# A minibinder for a DUF503 domain-containing protein

Our target is a DUF503 domain-containing protein from Planctomycetota.

Target sequence: MVIGVLQVELVVDGSTSLKDKRRVVKSLKDRLHREHQVSVAEVGMQDSMTTAVLGIVMAASDVKYAQGAMDKLVDKIMAGRGYYVQDHNLELLTGQ

Starting binder: MEWIIRTLKYVLEALEPTIKALEKMLEEGEEMSEEEEEEIYDELVRDEHLYVITREFLEELESQ

Predicted starting complex, target first:
């Protein structure tokens, strides 16, 4: 078993309230969950009106597949509109 | 490693209410088509699997 762990720091374009940020973040979270079979949570910067840190987890049985799927996930997030990615970290964990 | 453990914990906390909501929808599935029920069931199975695996990795990391 392999687990992919991704942390993404997003800055939401033109956000003037926590509500504005949360709307953009929720939309992204729902799309990622549905389209990429991952679980997504906000893991930091919850009080910021503009910045969000998302944590994303994926389980797979094959390392090469997991790496490819996580790379595609990062590309999808980087291509999104309404925010920009300030930083990201990606790790693959194996059971041994 | 701190950011990995933090991420796993937050993801588990997010999955719990999601799984419960999906279970409730299936139990109370009053006005859903067969297609909608199937989609919800498939999502529940995926989220339950992800929860179990994520919890196992977190427990392993924290046992070190």

Every structure and outcome here comes from computation, with no laboratory measurement behind it.

## The binder's helices against the target's strands

We begin with the starting binder as our reference and replace Arg46 with Phe and Glu60 with Ala. Arg46 rests against target Gln37, while Glu60 has no lasting contact. Our model suggests that the pair leaves recognition about the same. Phe46 still reaches Gln37, though the binder loses its contacts with target His33.

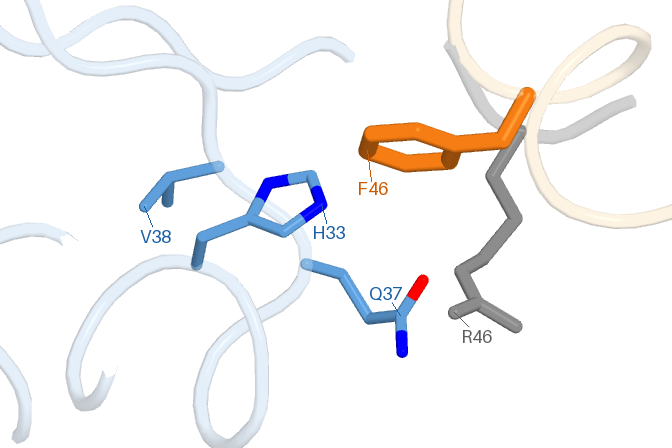
Arg46 to Phe near target His33, Gln37 and Val38, with the old side chain gray, the new one orange and the target blue. These views use one predicted model apiece and draw its polar contacts as dashes; a bond that most other predictions lack is treated as absent in the text.

Next come Thr7 to Ser and Phe57 to Met. Thr7 touches target Val5 and Gly55, and Phe57 spreads over both ends of the target chain. The predicted outcome is a large loss, with no reliable placement of the binder. Both replacements remove nonpolar surface, so either could be responsible.

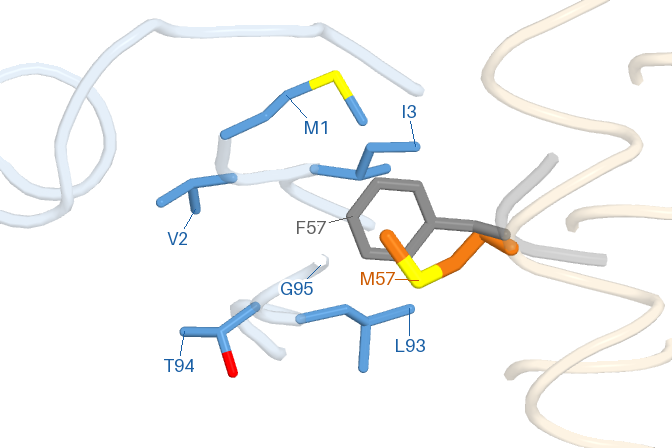
Phe57 to Met beside target Met1, Val2, Ile3, Leu93, Thr94 and Gly95.

Now we pair Thr7 to Ser with Asp47 to Thr, where Asp47 hydrogen-bonds to target His33. This too is a large predicted loss, again without a dependable pose. Ser7 is common to both variants, which suggests that threonine's methyl group matters against the target's strands.

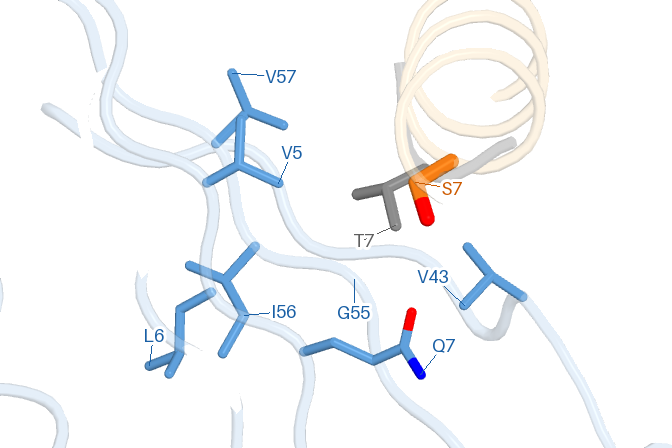
Thr7 to Ser facing target Val5, Gln7, Val43 and Gly55.

Take His49 to Arg and Ile53 to Asn. His49 grazes target Met1, and Ile53 lies against Met1 and Ala59. Predicted binding deteriorates. Arg49 makes no stable contact and Asn53 keeps only Met1, so poorer coverage of this nonpolar patch may contribute.

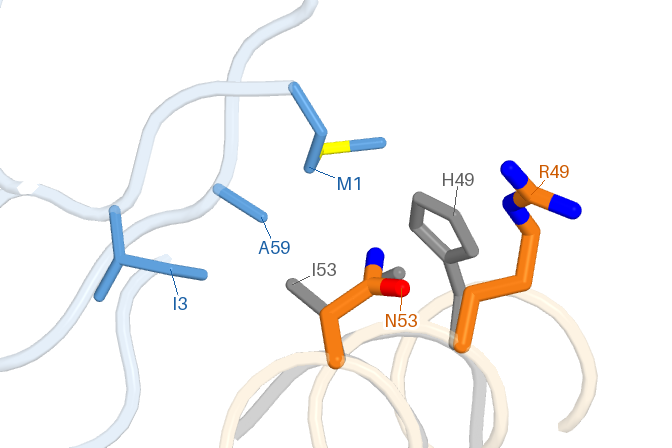
Ile53 to Asn and His49 to Arg near target Met1, Ile3 and Ala59.

Here we have Tyr10 to His, Glu43 to Leu and Phe57 to Ile. The old residues touch target Val43, His33 and the chain ends, respectively. This variant roughly matches the reference in the prediction, so we keep the reference. His10 and Leu43 retain their partners, Ile57 reaches only target Ile3 and Gly95, and binder Glu39 gains a salt bridge to target Arg34. Position 57 can apparently do without a ring, at least in this combination.

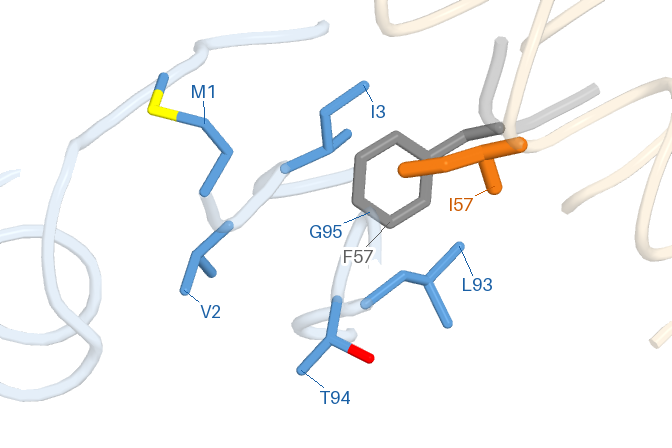
Phe57 to Ile beside target Met1, Ile3, Leu93 and Gly95.

Consider Leu15 to His and Leu61 to Val. Leu15 sits against target Ser39, and Leu61 brushes target Leu93. With these in place, the modelled binder underperforms the reference. His15 adds a hydrogen bond to Ser39 and Val61 still brushes Leu93, so the contacts do not explain the loss.

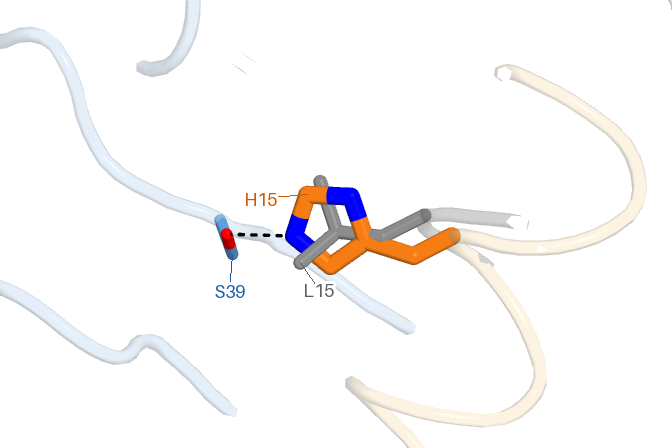
Leu15 to His next to target Ser39.

We turn to Ile53 to Met and Thr54 to Ile. Ile53 covers target Met1 and Ala59, and Thr54 meets target Ile3. Our model suggests that the pair hinders recognition. Met53 extends to Ile3, Ile54 shifts to target Val57, and binder Phe57 loses target Met1 and Val2. The added bulk may displace a useful neighbor.

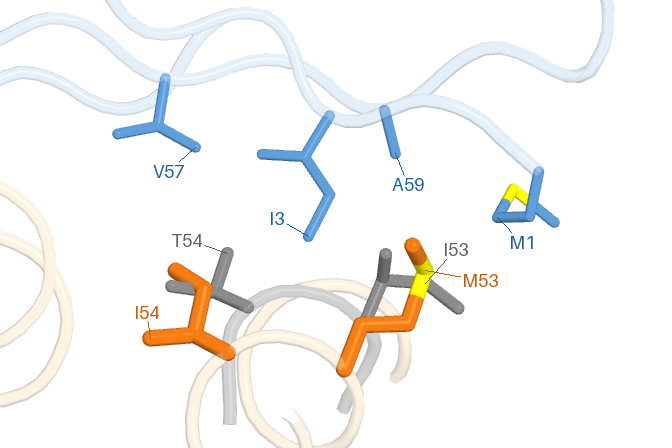
Ile53 to Met and Thr54 to Ile among target Met1, Ile3, Val57 and Ala59.

## Around the target's Val43 and Gln37

The next replacements are Arg6 to Asn and Tyr10 to Gly. Arg6 hydrogen-bonds to the backbone of target Val43, and Tyr10 leans on that same residue. The computed outcome is a wash, and the reference stays. Asn6 preserves the bond, while Gly10 only skims target Ala41 and Val43. The tyrosine ring seems dispensable.

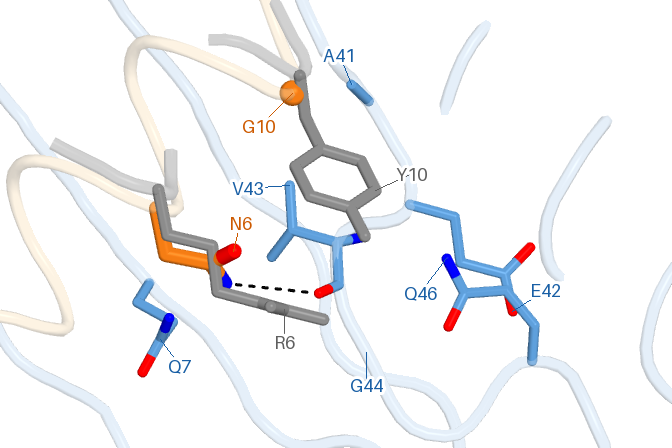
Tyr10 to Gly and Arg6 to Asn near target Gln7, Ala41 and Val43.

Now try Arg46 to Glu, Leu50 to Tyr and Ile53 to Met. Arg46 touches target Gln37 and Ile53 touches Met1 and Ala59, while Leu50 nestles among target Val38, Ser39, Val57, Met58 and Ala59. The combination is a large predicted loss and yields no trustworthy pose. Tyrosine may be too bulky for that site, but we cannot separate the three replacements.

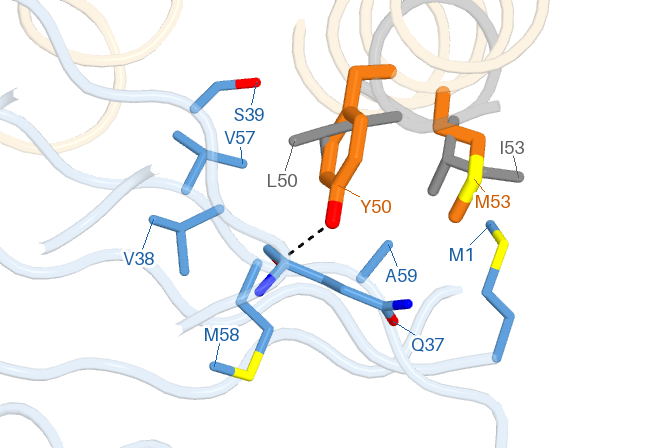
Leu50 to Tyr and Ile53 to Met near target Met1, Ser39, Val57 and Ala59.

Then come Val11 to Ile and Ile53 to Glu. Val11 contacts target Ser39 and Val57, and Ile53 contacts Met1 and Ala59. Predicted binding remains comparable, so neither is kept. Ile11 additionally reaches target Val40 and Ala41, while Glu53 gives up Ala59. Better packing at one site may offset poorer packing at the other.

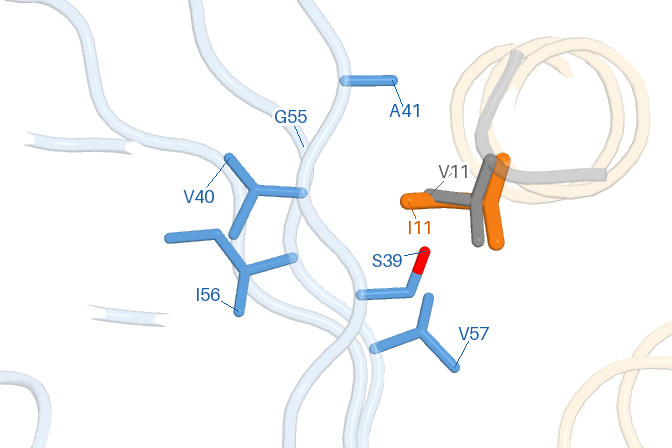
Val11 to Ile facing target Ser39, Val40, Ala41 and Val57.

This variant carries Thr7 to Val, Met32 to Leu and Arg46 to Phe. Thr7 meets target Val5 and Gly55, Met32 is a loop residue without steady target contact, and Arg46 meets Gln37. It outperforms the reference in the prediction, and all three replacements go forward. Val7 adds target Val43, Phe46 adds target Val38, and Leu32 stays out of contact. Valine keeps threonine's shape but trades its hydroxyl for a methyl, which plausibly suits this nonpolar surface. Phe46 brought no gain in our first variant, so Val7 is the likelier contributor, though it is not isolated.

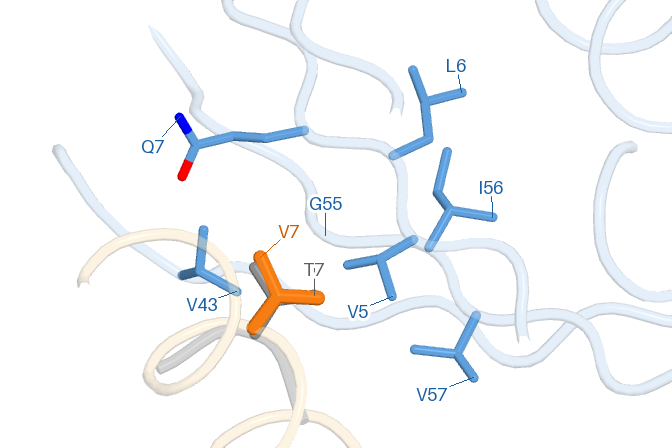
Thr7 to Val facing target Val5, Gln7, Val43 and Gly55.

On this new reference we make Tyr10 to Gly and Ala14 to Glu. Tyr10 rests on target Val43, and Ala14 just reaches target Ala41. With both in place, the binder is predicted to outbind the reference, and we keep them. Glu14 packs against Ala41 and forms a salt bridge with target Lys29, while Gly10 makes only glancing contact. The charge pairing may help, and removing the ring may give it room.

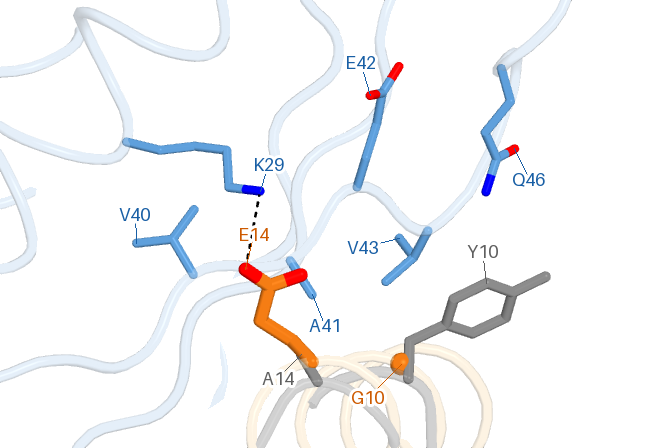
Tyr10 to Gly and Ala14 to Glu near target Lys29, Ala41 and Val43.

## Between the target's strands and its helix

Next are Val7 to Phe and Asp47 to Tyr. Val7 now fits against target Val5, Gln7 and Gly55, and Asp47 only grazes His33. Our model suggests that these greatly hinder recognition, leaving no credible pose. A ring probably overfills the space at position 7, although Tyr47 could also be to blame.

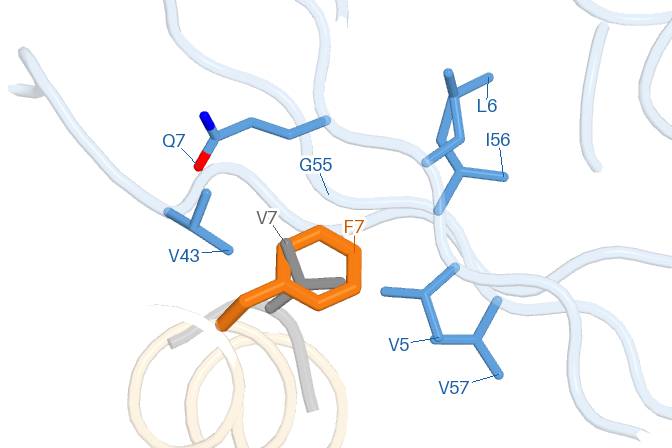
Val7 to Phe near target Val5, Gln7 and Gly55, with the variant laid onto the earlier design's pose.

We move to Glu43 to Asn and Leu61 to Glu. Glu43 hydrogen-bonds to target His33, and Leu61 lightly touches target Leu93. The predicted outcome is a large loss. Asn43 scarcely reaches His33, and Glu61 has no lasting contact. Yet leucine was tolerated at position 43 and Asp47 now bonds to His33, so the missing bond is an incomplete explanation. Shorter reach at 43 or a charge at 61 may matter.

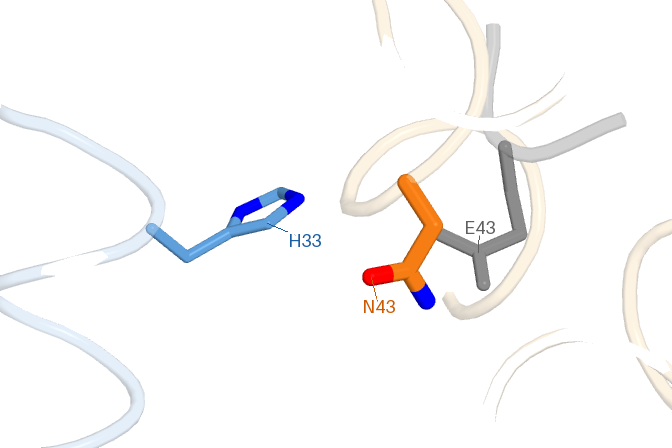
Glu43 to Asn beside target His33, with the old binder laid onto the new pose.

Now consider Leu50 to Met and Glu56 to Ser. In the current reference, Leu50 packs only against target Ser39, and Glu56 has no steady partner. The pair is a predicted gain and becomes our reference. Met50 lies across target Val57, Met58 and Ala59, and binder Glu14 gains a hydrogen bond to the backbone of target Glu42. Methionine's flexible chain probably fits this surface well, though Ser56, still out of contact, may contribute indirectly.

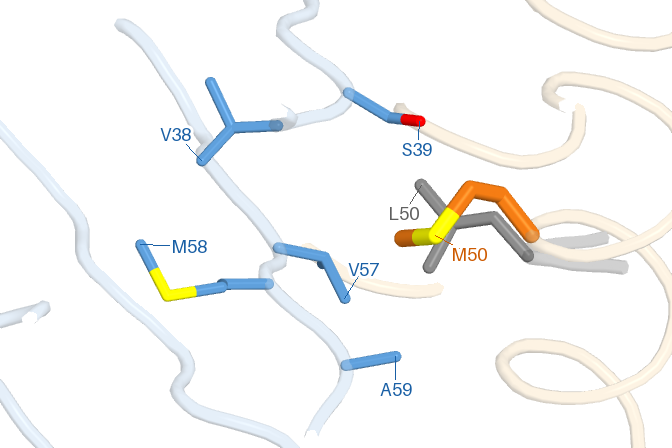
Leu50 to Met near target Ser39, Val57, Met58 and Ala59.

Take Arg6 to Tyr and Glu14 to Asp. Arg6 now just skims target Gln7 and Val43, while Glu14 engages target Lys29, Ala41 and Glu42. Predicted binding remains comparable, and the reference stands. Tyr6 brushes Val43, and the shorter Asp14 keeps only Ala41. The salt bridge therefore looks inessential, although a negative charge near Lys29 may still help.

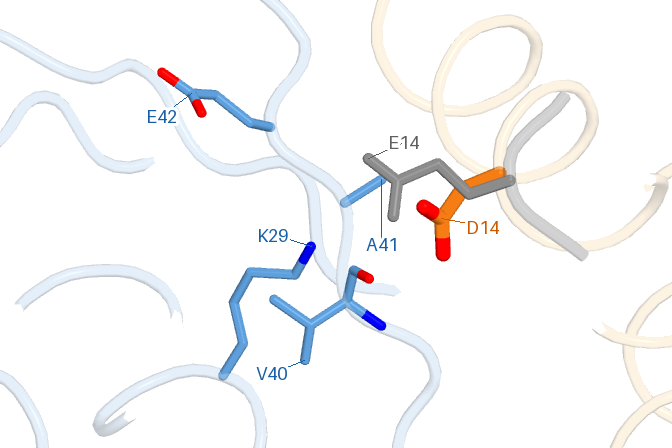
Glu14 to Asp near target Lys29, Ala41 and Glu42.

Here are Val11 to Ala, Glu14 to Val and Glu43 to Pro. Val11 touches target Val57, Glu14 engages Lys29, Ala41 and Glu42, and Glu43 bonds to His33. This variant falls far below the reference in the prediction. Ala11 keeps Val57, but Val14 retains only Ala41 and Pro43 loses His33. Proline may also distort the second helix, since binder Phe46 loses target His33 and Val38.

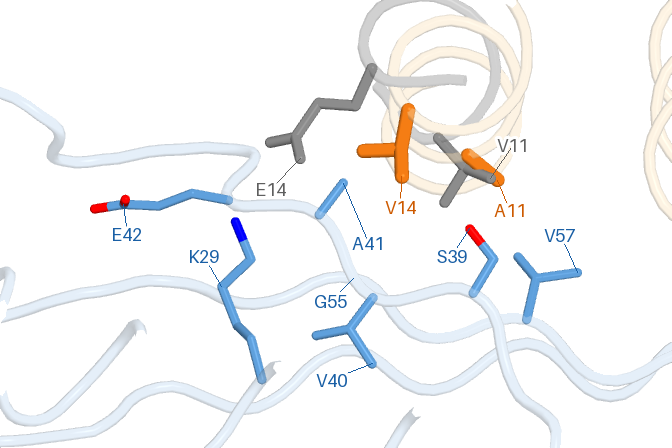
Glu14 to Val and Val11 to Ala near target Lys29, Ala41, Glu42 and Val57.

## The interface as a whole

Our best design is the variant that introduced Met50 and Ser56, which also carries Val7, Gly10, Glu14, Leu32 and Phe46. It is predicted to bind far better than the starting binder, with a confidently modelled interface.

Final binder: MEWIIRVLKGVLEELEPTIKALEKMLEEGEELSEEEEEEIYDELVFDEHMYVITRSFLEELESQ

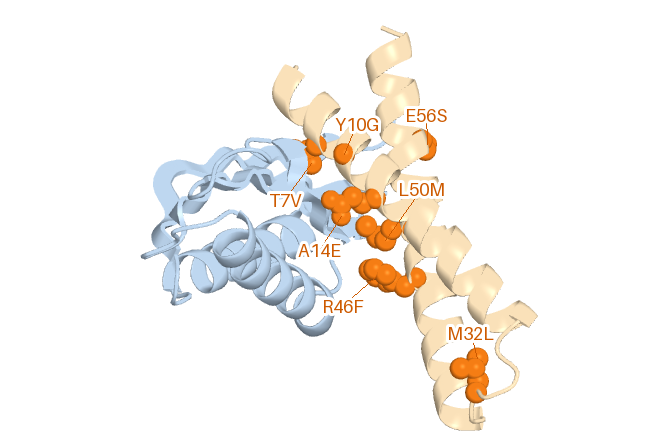
The final complex, with the target pale blue, the binder pale orange and side chains that differ from the start as orange spheres.

So what does this target want? The predictions favor closely fitted nonpolar side chains across its strands. On the first helix, Trp3 and Ile4, which we never varied, cover the region around target Val5 and Glu91, supported by Leu8 and Val11. Position 7 appears to want a compact, branched residue such as valine. Position 10 needs no side chain, and an acidic residue suits position 14, near target Lys29.

On the second helix, the favored set is Glu43 against target His33, Phe46 over Gln37 and Val38, flexible Met50 over Val57 to Ala59, and Ile53 and Phe57 toward the target's chain ends.

The predictions argue against serine or phenylalanine at 7, tyrosine at 50, extra bulk at 53 and 54, asparagine or proline at 43, and replacing Leu61. Each of these came with other replacements, so they are cautions about combinations more than verdicts on single residues.